Nanobody mutations against the MPN domain of CV_3079

The site on the MPN domain of UPF0758 protein CV_3079, from Chromobacterium violaceum, mixes hydrophobic side chains with acidic and basic ones. A binder must cover the nonpolar surface without stranding polar groups away from water. Every structure here is computed, and the changes in binding are a model's assessment of those predicted interfaces, not measurements.

Target: ALSSPQQVRDYLRLSIGRREVETFVVIFLSAQNRLIEVEEVFKGTLTETRVYPREVLRRALRHNAAALIIAHNHPSGVSEPSSADRVLTDTLKRALELVDIRLLDHFVVTGGHAESFAERGWL

Starting nanobody: EVQLVESGGGLVQPGGSLRLSCTASGMDISSYFVGWYRQAPGNQRELAATIDSDGDTNYADSVKGRFTISRDKNTVYLQMNSLKPEDTAVYYCHLLDLGVGEPLQGYWGQGTQVTVSS

Predicted complex (target, then binder):
Amino acid sequence: ALSSPQQVRDYLRLSIGRREVETFVVIFLSAQNRLIEVEEVFKGTLTETRVYPREVLRRALRHNAAALIIAHNHPSGVSEPSSADRVLTDTLKRALELVDIRLLDHFVVTGGHAESFAERGWL
Amino acid sequence: EVQLVESGGGLVQPGGSLRLSCTASGMDISSYFVGWYRQAPGNQRELAATIDSDGDTNYADSVKGRFTISRDKNTVYLQMNSLKPEDTAVYYCHLLDLGVGEPLQGYWGQGTQVTVSS
């Protein structure tokens, strides 16, 4: 199971939690789980077809990342993950596993909350 | 051993300004994400502003437009303008370790008190 410090939640709520457009971000981590970089990969309505695993993998390899945390916001203010969020997460997890990159968590973020896939047992 | 030191707090009247500074002993923090947290009496700490290693910044709605976080080499600043009584709090500089493991988890400075009162 993944332990996500409250600071990750704090940062995500501040950076994307109140945005009016869905924004998908990736936190790239080293083998020691140290922060390498944070990138916005997509803006707009999220679907499994708009966040391409190929692009996430390309960026992860470019950063020499060993692990990722992903996150996106729900402008509606409802932090409950959608079925599309779960499909996307599963797809990314499988793709990353093929290249030995761990997907540690996915947060669904609003201004007041950050819901963790890992805490739900979905990762 | 890393120690973060905050300075620049004090008593100021509403509408006034203060500039907080954060430095680290024993380590170069120029490549880290740094956040300013604040904690008012009886409240939980809240993240007010962040600056990443590339200089990108984020602000809580409550301070946006009034506070500016910046970095000059190994020093991180929080310029606080148009201060309100609601900004009264202890302000802490913190290295944002967005990973899930130590070594930086739990490194907090002692904080610097900001009091805004008439």

Numbering is sequential along each chain, with no antibody scheme. Mutations are always in the nanobody, and each candidate is compared with the parent sequence, the best design so far.

1. Phe33Ile + Asp54Tyr + Leu96Thr + Leu98Trp. Phe33 (CDR1) and Leu98 (CDR3) both pack against target Tyr11 and Leu35, which Leu96 only grazes. Asp54 (CDR2) lies near the like-charged target Glu37. Predicted binding is greatly reduced, and no reliable complex emerges. Reshaping two hydrophobic contacts may outweigh any relief from repulsion.

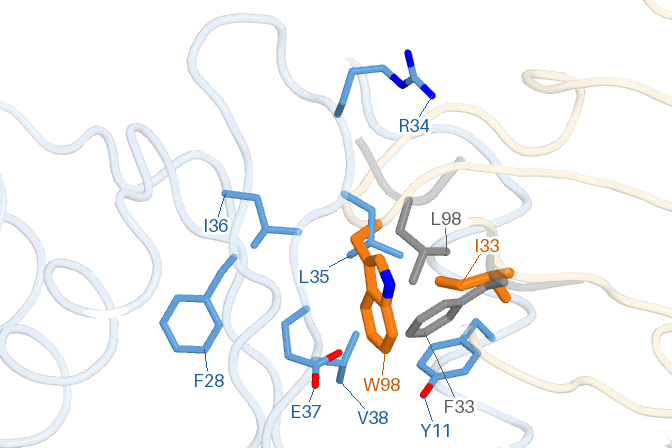
Leu98Trp and Phe33Ile overlaid on the parent pose near target Tyr11, Leu35 and Val38, with old side chains gray, new ones orange and target residues blue. Dashes in these pictures mark polar contacts in a single prediction; a bond that most other predictions lack is treated as absent in the text.

2. Thr50Ile + Tyr59Phe + Leu96Gln + Asp97Gly. Thr50 and Tyr59 in CDR2 brush target Leu14, while Leu96 and Asp97 brush target Gln7 and Leu35. The candidate ranks worse. Its placement is uncertain, and such light contacts do not explain the loss.

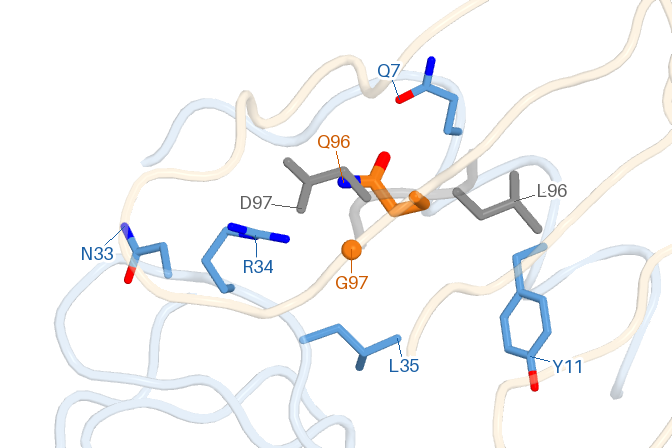
Asp97Gly and Leu96Gln overlaid on the parent pose near target Gln7, Asn33 and Leu35.

3. Leu98Ala. The leucine rests on target Val8, Tyr11, Ile27 and Leu35. The modelled interaction gets much weaker, with no dependable binding arrangement. A methyl group probably cannot fill the hydrophobic space that leucine occupies.

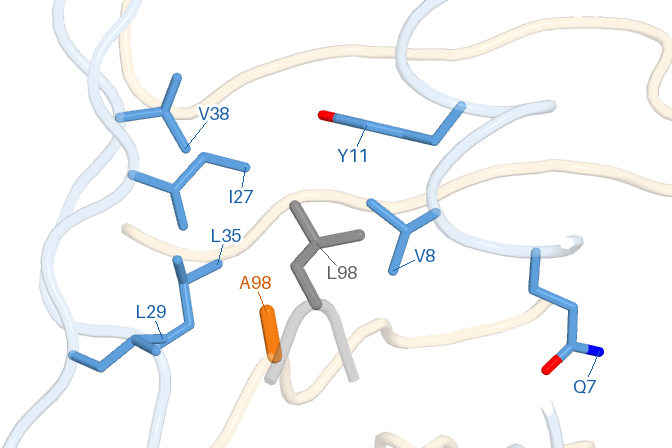
Leu98Ala with target Val8, Tyr11, Ile27 and Leu35.

4. Asn58Asp + His94Leu + Leu98Lys + Gly99Pro. Asn58 (CDR2) lies against target Leu14 and Ser15, and His94 (CDR3) hydrogen-bonds to target Gln7. Leu98 fills the hydrophobic patch, and Gly99 skims target Leu29 and Asn33. This candidate ranks far worse and cannot be placed reliably. Burying a lysine charge is one plausible cost among several.

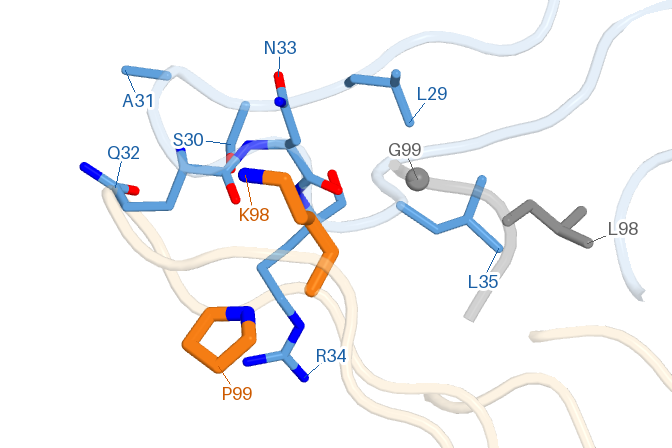
Leu98Lys and Gly99Pro overlaid on the parent pose near target Leu29, Asn33 and Leu35.

5. Tyr32His + Asp54Gly + Asn58Leu + Tyr59Asp. Tyr32 (CDR1) has no lasting contact, Asp54 is near target Glu37, and Asn58 and Tyr59 meet target Leu14, the latter only lightly. Predicted binding is much weaker, and the geometry is unresolved. Leucine may suit position 58 poorly, though the effects cannot be separated.

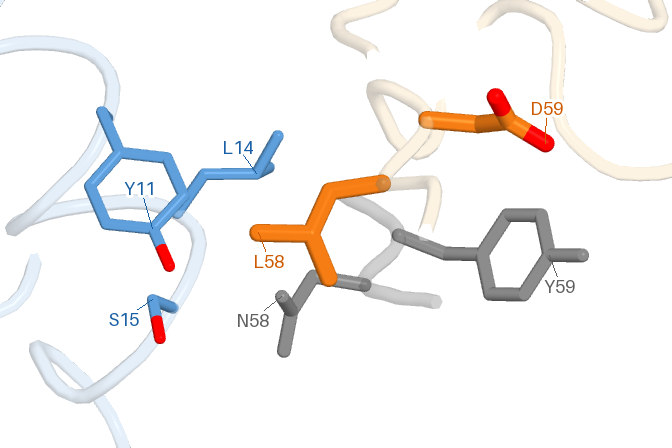
Asn58Leu and Tyr59Asp with target Tyr11, Leu14 and Ser15.

6. Leu96Pro. This leucine makes only glancing contact with target Gln7, Tyr11 and Leu35. The candidate is predicted to bind far worse, without a trustworthy pose. Proline removes a backbone NH and restricts the chain, so it may distort the base of CDR3.

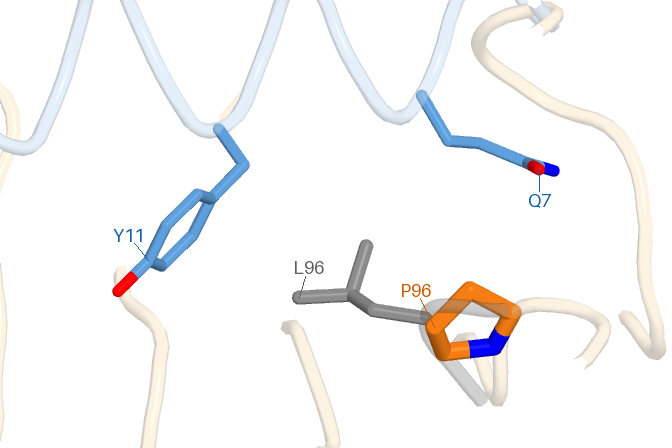
Leu96Pro overlaid on the parent pose near target Gln7 and Tyr11.

7. His94Tyr. The histidine packs against target Gln7 and hydrogen-bonds to it. Predicted binding drops sharply, and the model settles on no clear complex. The longer tyrosine probably cannot reproduce that polar contact in the same space.

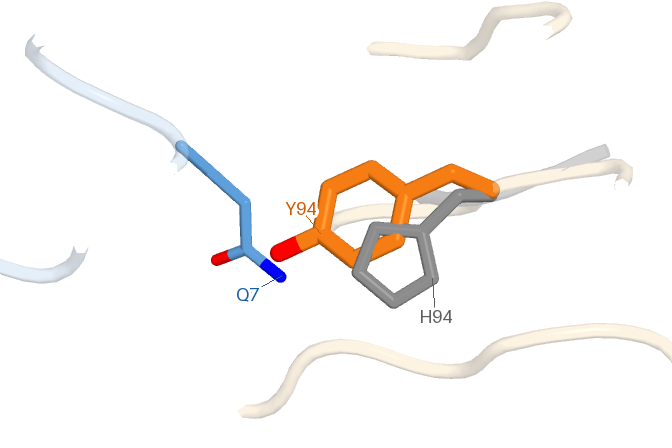
His94Tyr overlaid on the parent pose near target Gln7.

8. Asn58Met. The asparagine sits against target Leu14 and Ser15. The candidate ranks far worse, and its docking is uncertain. This spot may need a compact polar side chain, despite the neighbouring leucine.

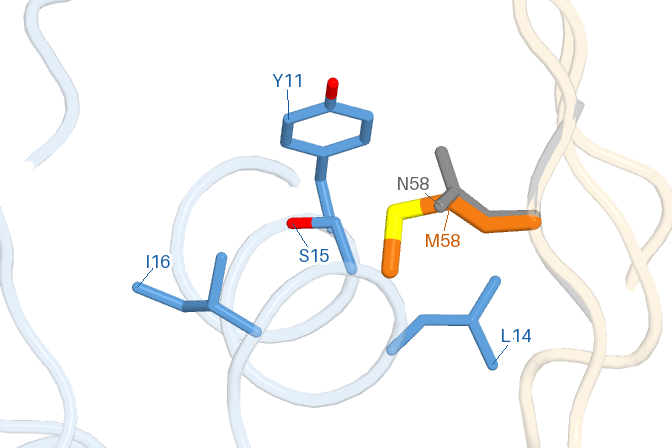
Asn58Met overlaid on the parent pose near target Leu14 and Ser15.

9. Asp54Ser + Tyr59Ile + Leu98Glu + Gly101Ile. Asp54 neighbours target Glu37, Leu98 occupies the hydrophobic patch, and Tyr59 and Gly101 graze target Leu14 and Asn33, respectively. The modelled interaction is much weaker, with no convincing orientation. A carboxylate in place of Leu98 is the likeliest liability, though it is not tested alone.

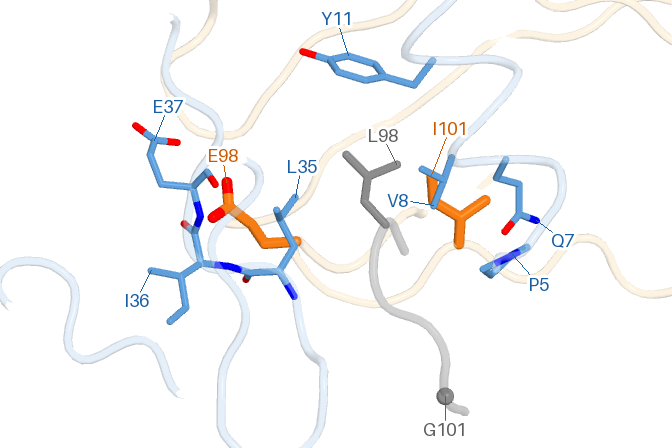
Leu98Glu and Gly101Ile overlaid on the parent pose near target Val8, Tyr11 and Leu35.

10. Asp52Ile. This CDR2 aspartate has no persistent contact with the target. Predicted binding is improved, and the candidate becomes the parent sequence. Ile52 only brushes target Tyr11, Ser15, Leu35 and Val38, but the nanobody shifts. Phe33 reaches target Ile27, framework Leu47 packs on target Tyr11, and the Gly35 backbone hydrogen-bonds to that tyrosine. Asp54 no longer sits close to target Glu37, while the His94 bond to target Gln7 and the Asp61 packing on target Arg18 are lost. Removing a charge beside nonpolar surface probably permits a better fit.

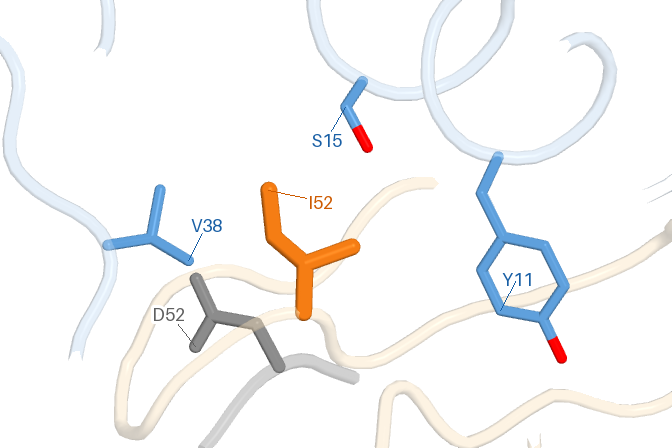
Asp52Ile near target Tyr11, Ser15 and Val38, with the old binder overlaid on the new pose.

11. Asp56Gln + Val100Gly + Gly101Tyr + Leu104Ile. Asp56 (CDR2) grazes target Arg19. In CDR3, Val100 packs on target Leu104 and makes a backbone hydrogen bond to target Asn33, Gly101 is free, and the nanobody's own Leu104 skims target Ser4 and Val8. The modelled interaction gets stronger, so all four are carried forward. Gln56 hydrogen-bonds to the backbone of target Val38, Tyr101 takes over from Val100 on target Leu104, and Ile104 packs on target Val8. Ser53 gains a hydrogen bond to target Glu37, while Thr50 stops packing on target Leu14. Any of the new contacts could contribute.

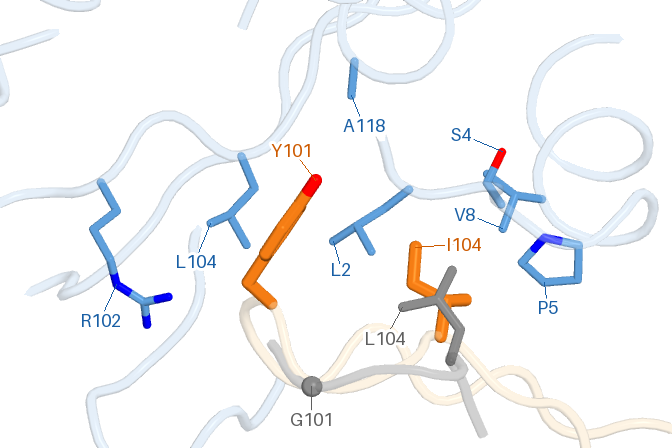
Leu104Ile and Gly101Tyr with target Ser4, Val8 and Leu104.

12. Gln105Glu. This CDR3 glutamine makes no regular contact with the target. The candidate ranks far worse. Glu105 makes none either, but the pose moves: Gly35 and Leu47 lose their contacts with target Tyr11, the Ser53 hydrogen bond disappears, and Asp54 returns toward target Glu37. The shift may account for the loss, but the contacts do not reveal its cause.

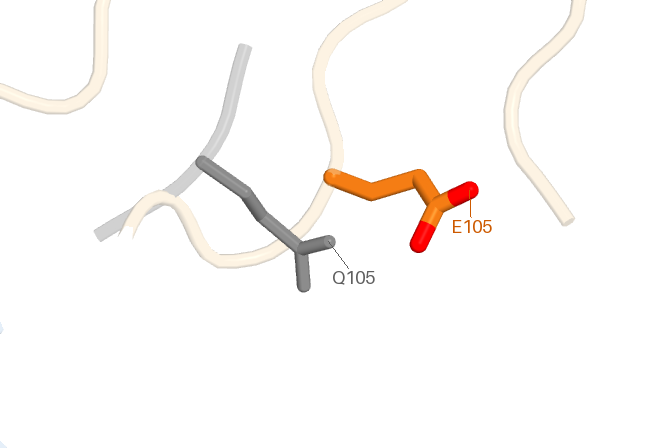
Gln105Glu with the old binder overlaid on the new pose and no target residue close enough to draw.

13. Gly35Arg + Thr50Val + Tyr59Arg + Leu96His. Gly35, Thr50 and Leu96 all contact target Tyr11, and the Tyr59 backbone hydrogen-bonds to target Arg18. Predicted binding is greatly reduced, and no credible complex is found. Arg35 may crowd the tyrosine, and Arg59 could repel the target arginine.

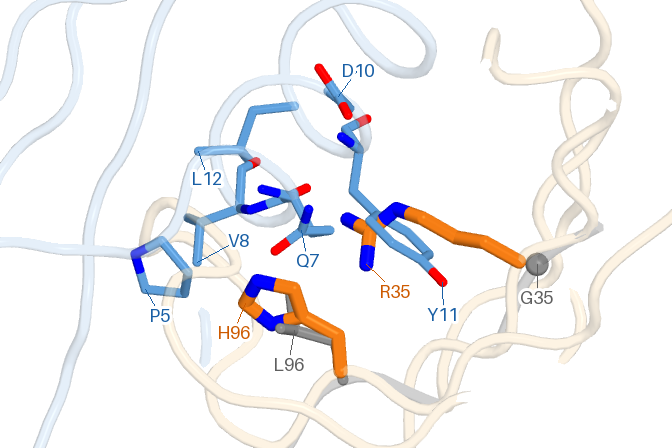
Leu96His and Gly35Arg overlaid on the parent pose near target Gln7, Val8 and Tyr11.

14. Ser53Val + Gln56Gly + Gly100Leu + Tyr101Met. Ser53 and Gln56 hydrogen-bond to target Glu37 and the target Val38 backbone, respectively. Tyr101 packs on target Leu104, which Gly100 brushes. The candidate is predicted to bind much worse, and its position is in doubt. Removing both polar side chains from CDR2 may contribute.

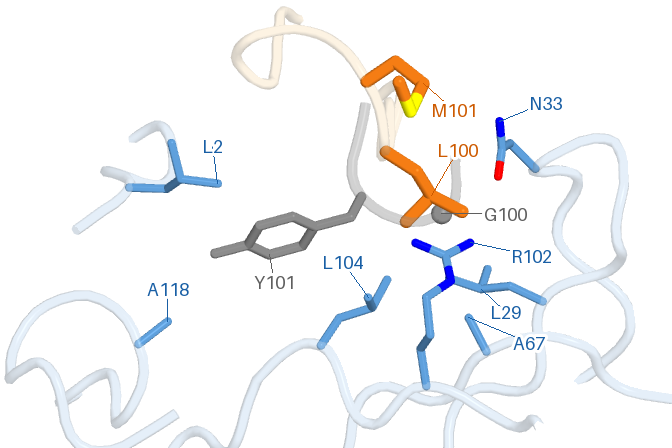
Tyr101Met and Gly100Leu overlaid on the parent pose near target Asn33 and Leu104.

15. Thr50Trp + Asn58Thr + Tyr59Glu + His94Ile. Thr50 and His94 pack on target Tyr11, with His94 also hydrogen-bonding to it. Asn58 bonds to target Ser15, and the Tyr59 backbone to target Arg18. Predicted binding is far weaker, leaving no reliable structure. Tryptophan's bulk and the lost imidazole could both disturb the fit around the target tyrosine.

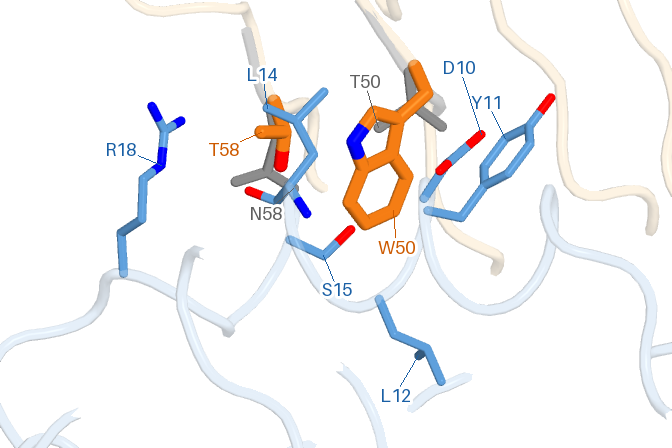
Thr50Trp and Asn58Thr overlaid on the parent pose near target Tyr11, Leu14 and Ser15.

16. Gly55Asp + Asn58Ser + Asp97Gln + Gln105Glu. Gly55 (CDR2) and Gln105 have no stable contacts, Asn58 meets target Leu14 and Ser15, and Asp97 grazes target Asn33. The candidate ranks better and becomes the parent sequence. Ser58 keeps the Leu14 packing but drops the Ser15 bond, Gln97 still grazes, and Asp55 and Glu105 stay clear. Framework Tyr37 gains target Tyr11 and Leu98 gains target Ile69, while the Ser53 bond to target Glu37 and the Ile104 packing on target Val8 are lost. Better packing may explain the gain, but no single mutation can be credited. Gln105Glu, costly alone, is tolerated in this company.

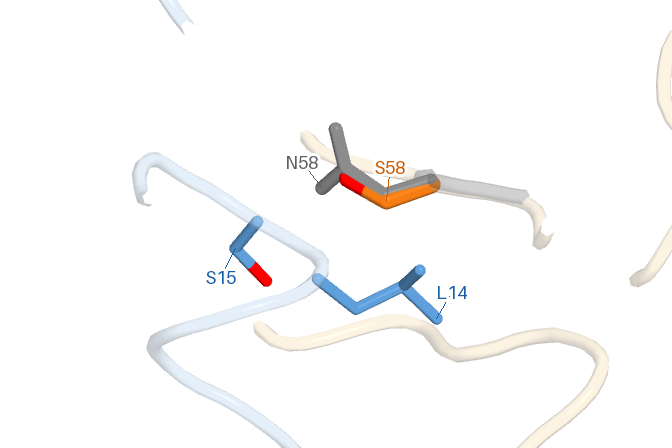
Asn58Ser with target Leu14 and Ser15.

17. Ile52Tyr + Gln56Tyr + Gly99His + Tyr101Gly. Ile52 and Gln56 now lightly touch target Val38 and nearby residues, Gly99 skims target Asn33 and Leu104, and Tyr101 has no consistent partner. The modelled interaction gets much weaker. Tyr52 packs on target Tyr11, Ser15 and Val38, hydrogen-bonding to the Tyr11 backbone and Ser15, and Tyr56 packs on target Val38 and Glu40. However, Leu98 loses target Leu29, and the Tyr59 backbone bond to target Arg18 breaks. The added bulk may gain local contacts at the expense of the overall fit.

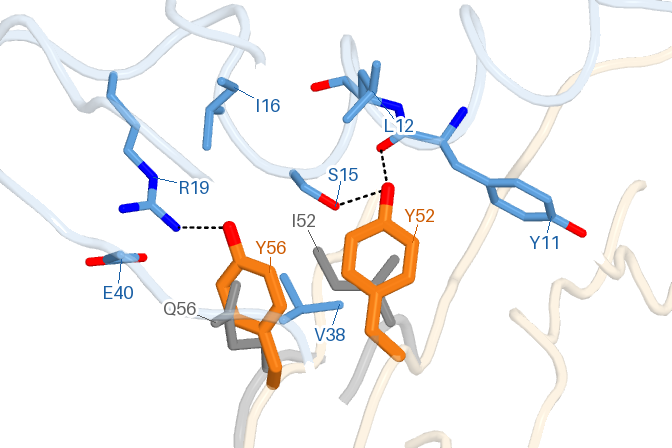
Ile52Tyr and Gln56Tyr with target Tyr11, Ser15, Val38 and Glu40.

Candidate 16 is the best overall. It ranks far better than the start, and its interface is predicted with confidence. It carries Asp52Ile + Gly55Asp + Asp56Gln + Asn58Ser + Asp97Gln + Val100Gly + Gly101Tyr + Leu104Ile + Gln105Glu.

Final nanobody: EVQLVESGGGLVQPGGSLRLSCTASGMDISSYFVGWYRQAPGNQRELAATIISDDQTSYADSVKGRFTISRDKNTVYLQMNSLKPEDTAVYYCHLLQLGGYEPIEGYWGQGTQVTVSS

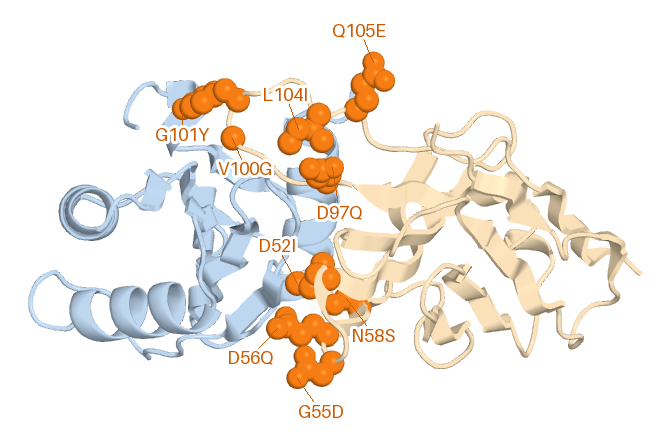
The whole final complex, with the target pale blue, the binder pale orange and side chains that differ from the start as orange spheres.

The predictions favor a binder that surrounds target Tyr11, using Phe33, Tyr37, Leu47, Thr50 and Leu96 for packing and His94 and the Gly35 backbone for hydrogen bonds. They favor a mid-sized hydrophobe at position 98, where leucine finally rests on target Leu29 and Ile69, isoleucine over aspartate at 52, and a small polar residue at 58 beside target Leu14. Polar contacts complete the interface: Tyr37 hydrogen-bonds to target Asp10, Ser31 pairs its backbone with that of target Leu35, and Asp61 forms a salt bridge with target Arg18.

The clearest changes to avoid are alanine at 98, proline at 96, tyrosine at 94, methionine at 58, and Gln105Glu on its own. Charge at 98 and extra bulk around target Tyr11 also appear unfavorable in the model, although that evidence comes largely from combined mutations.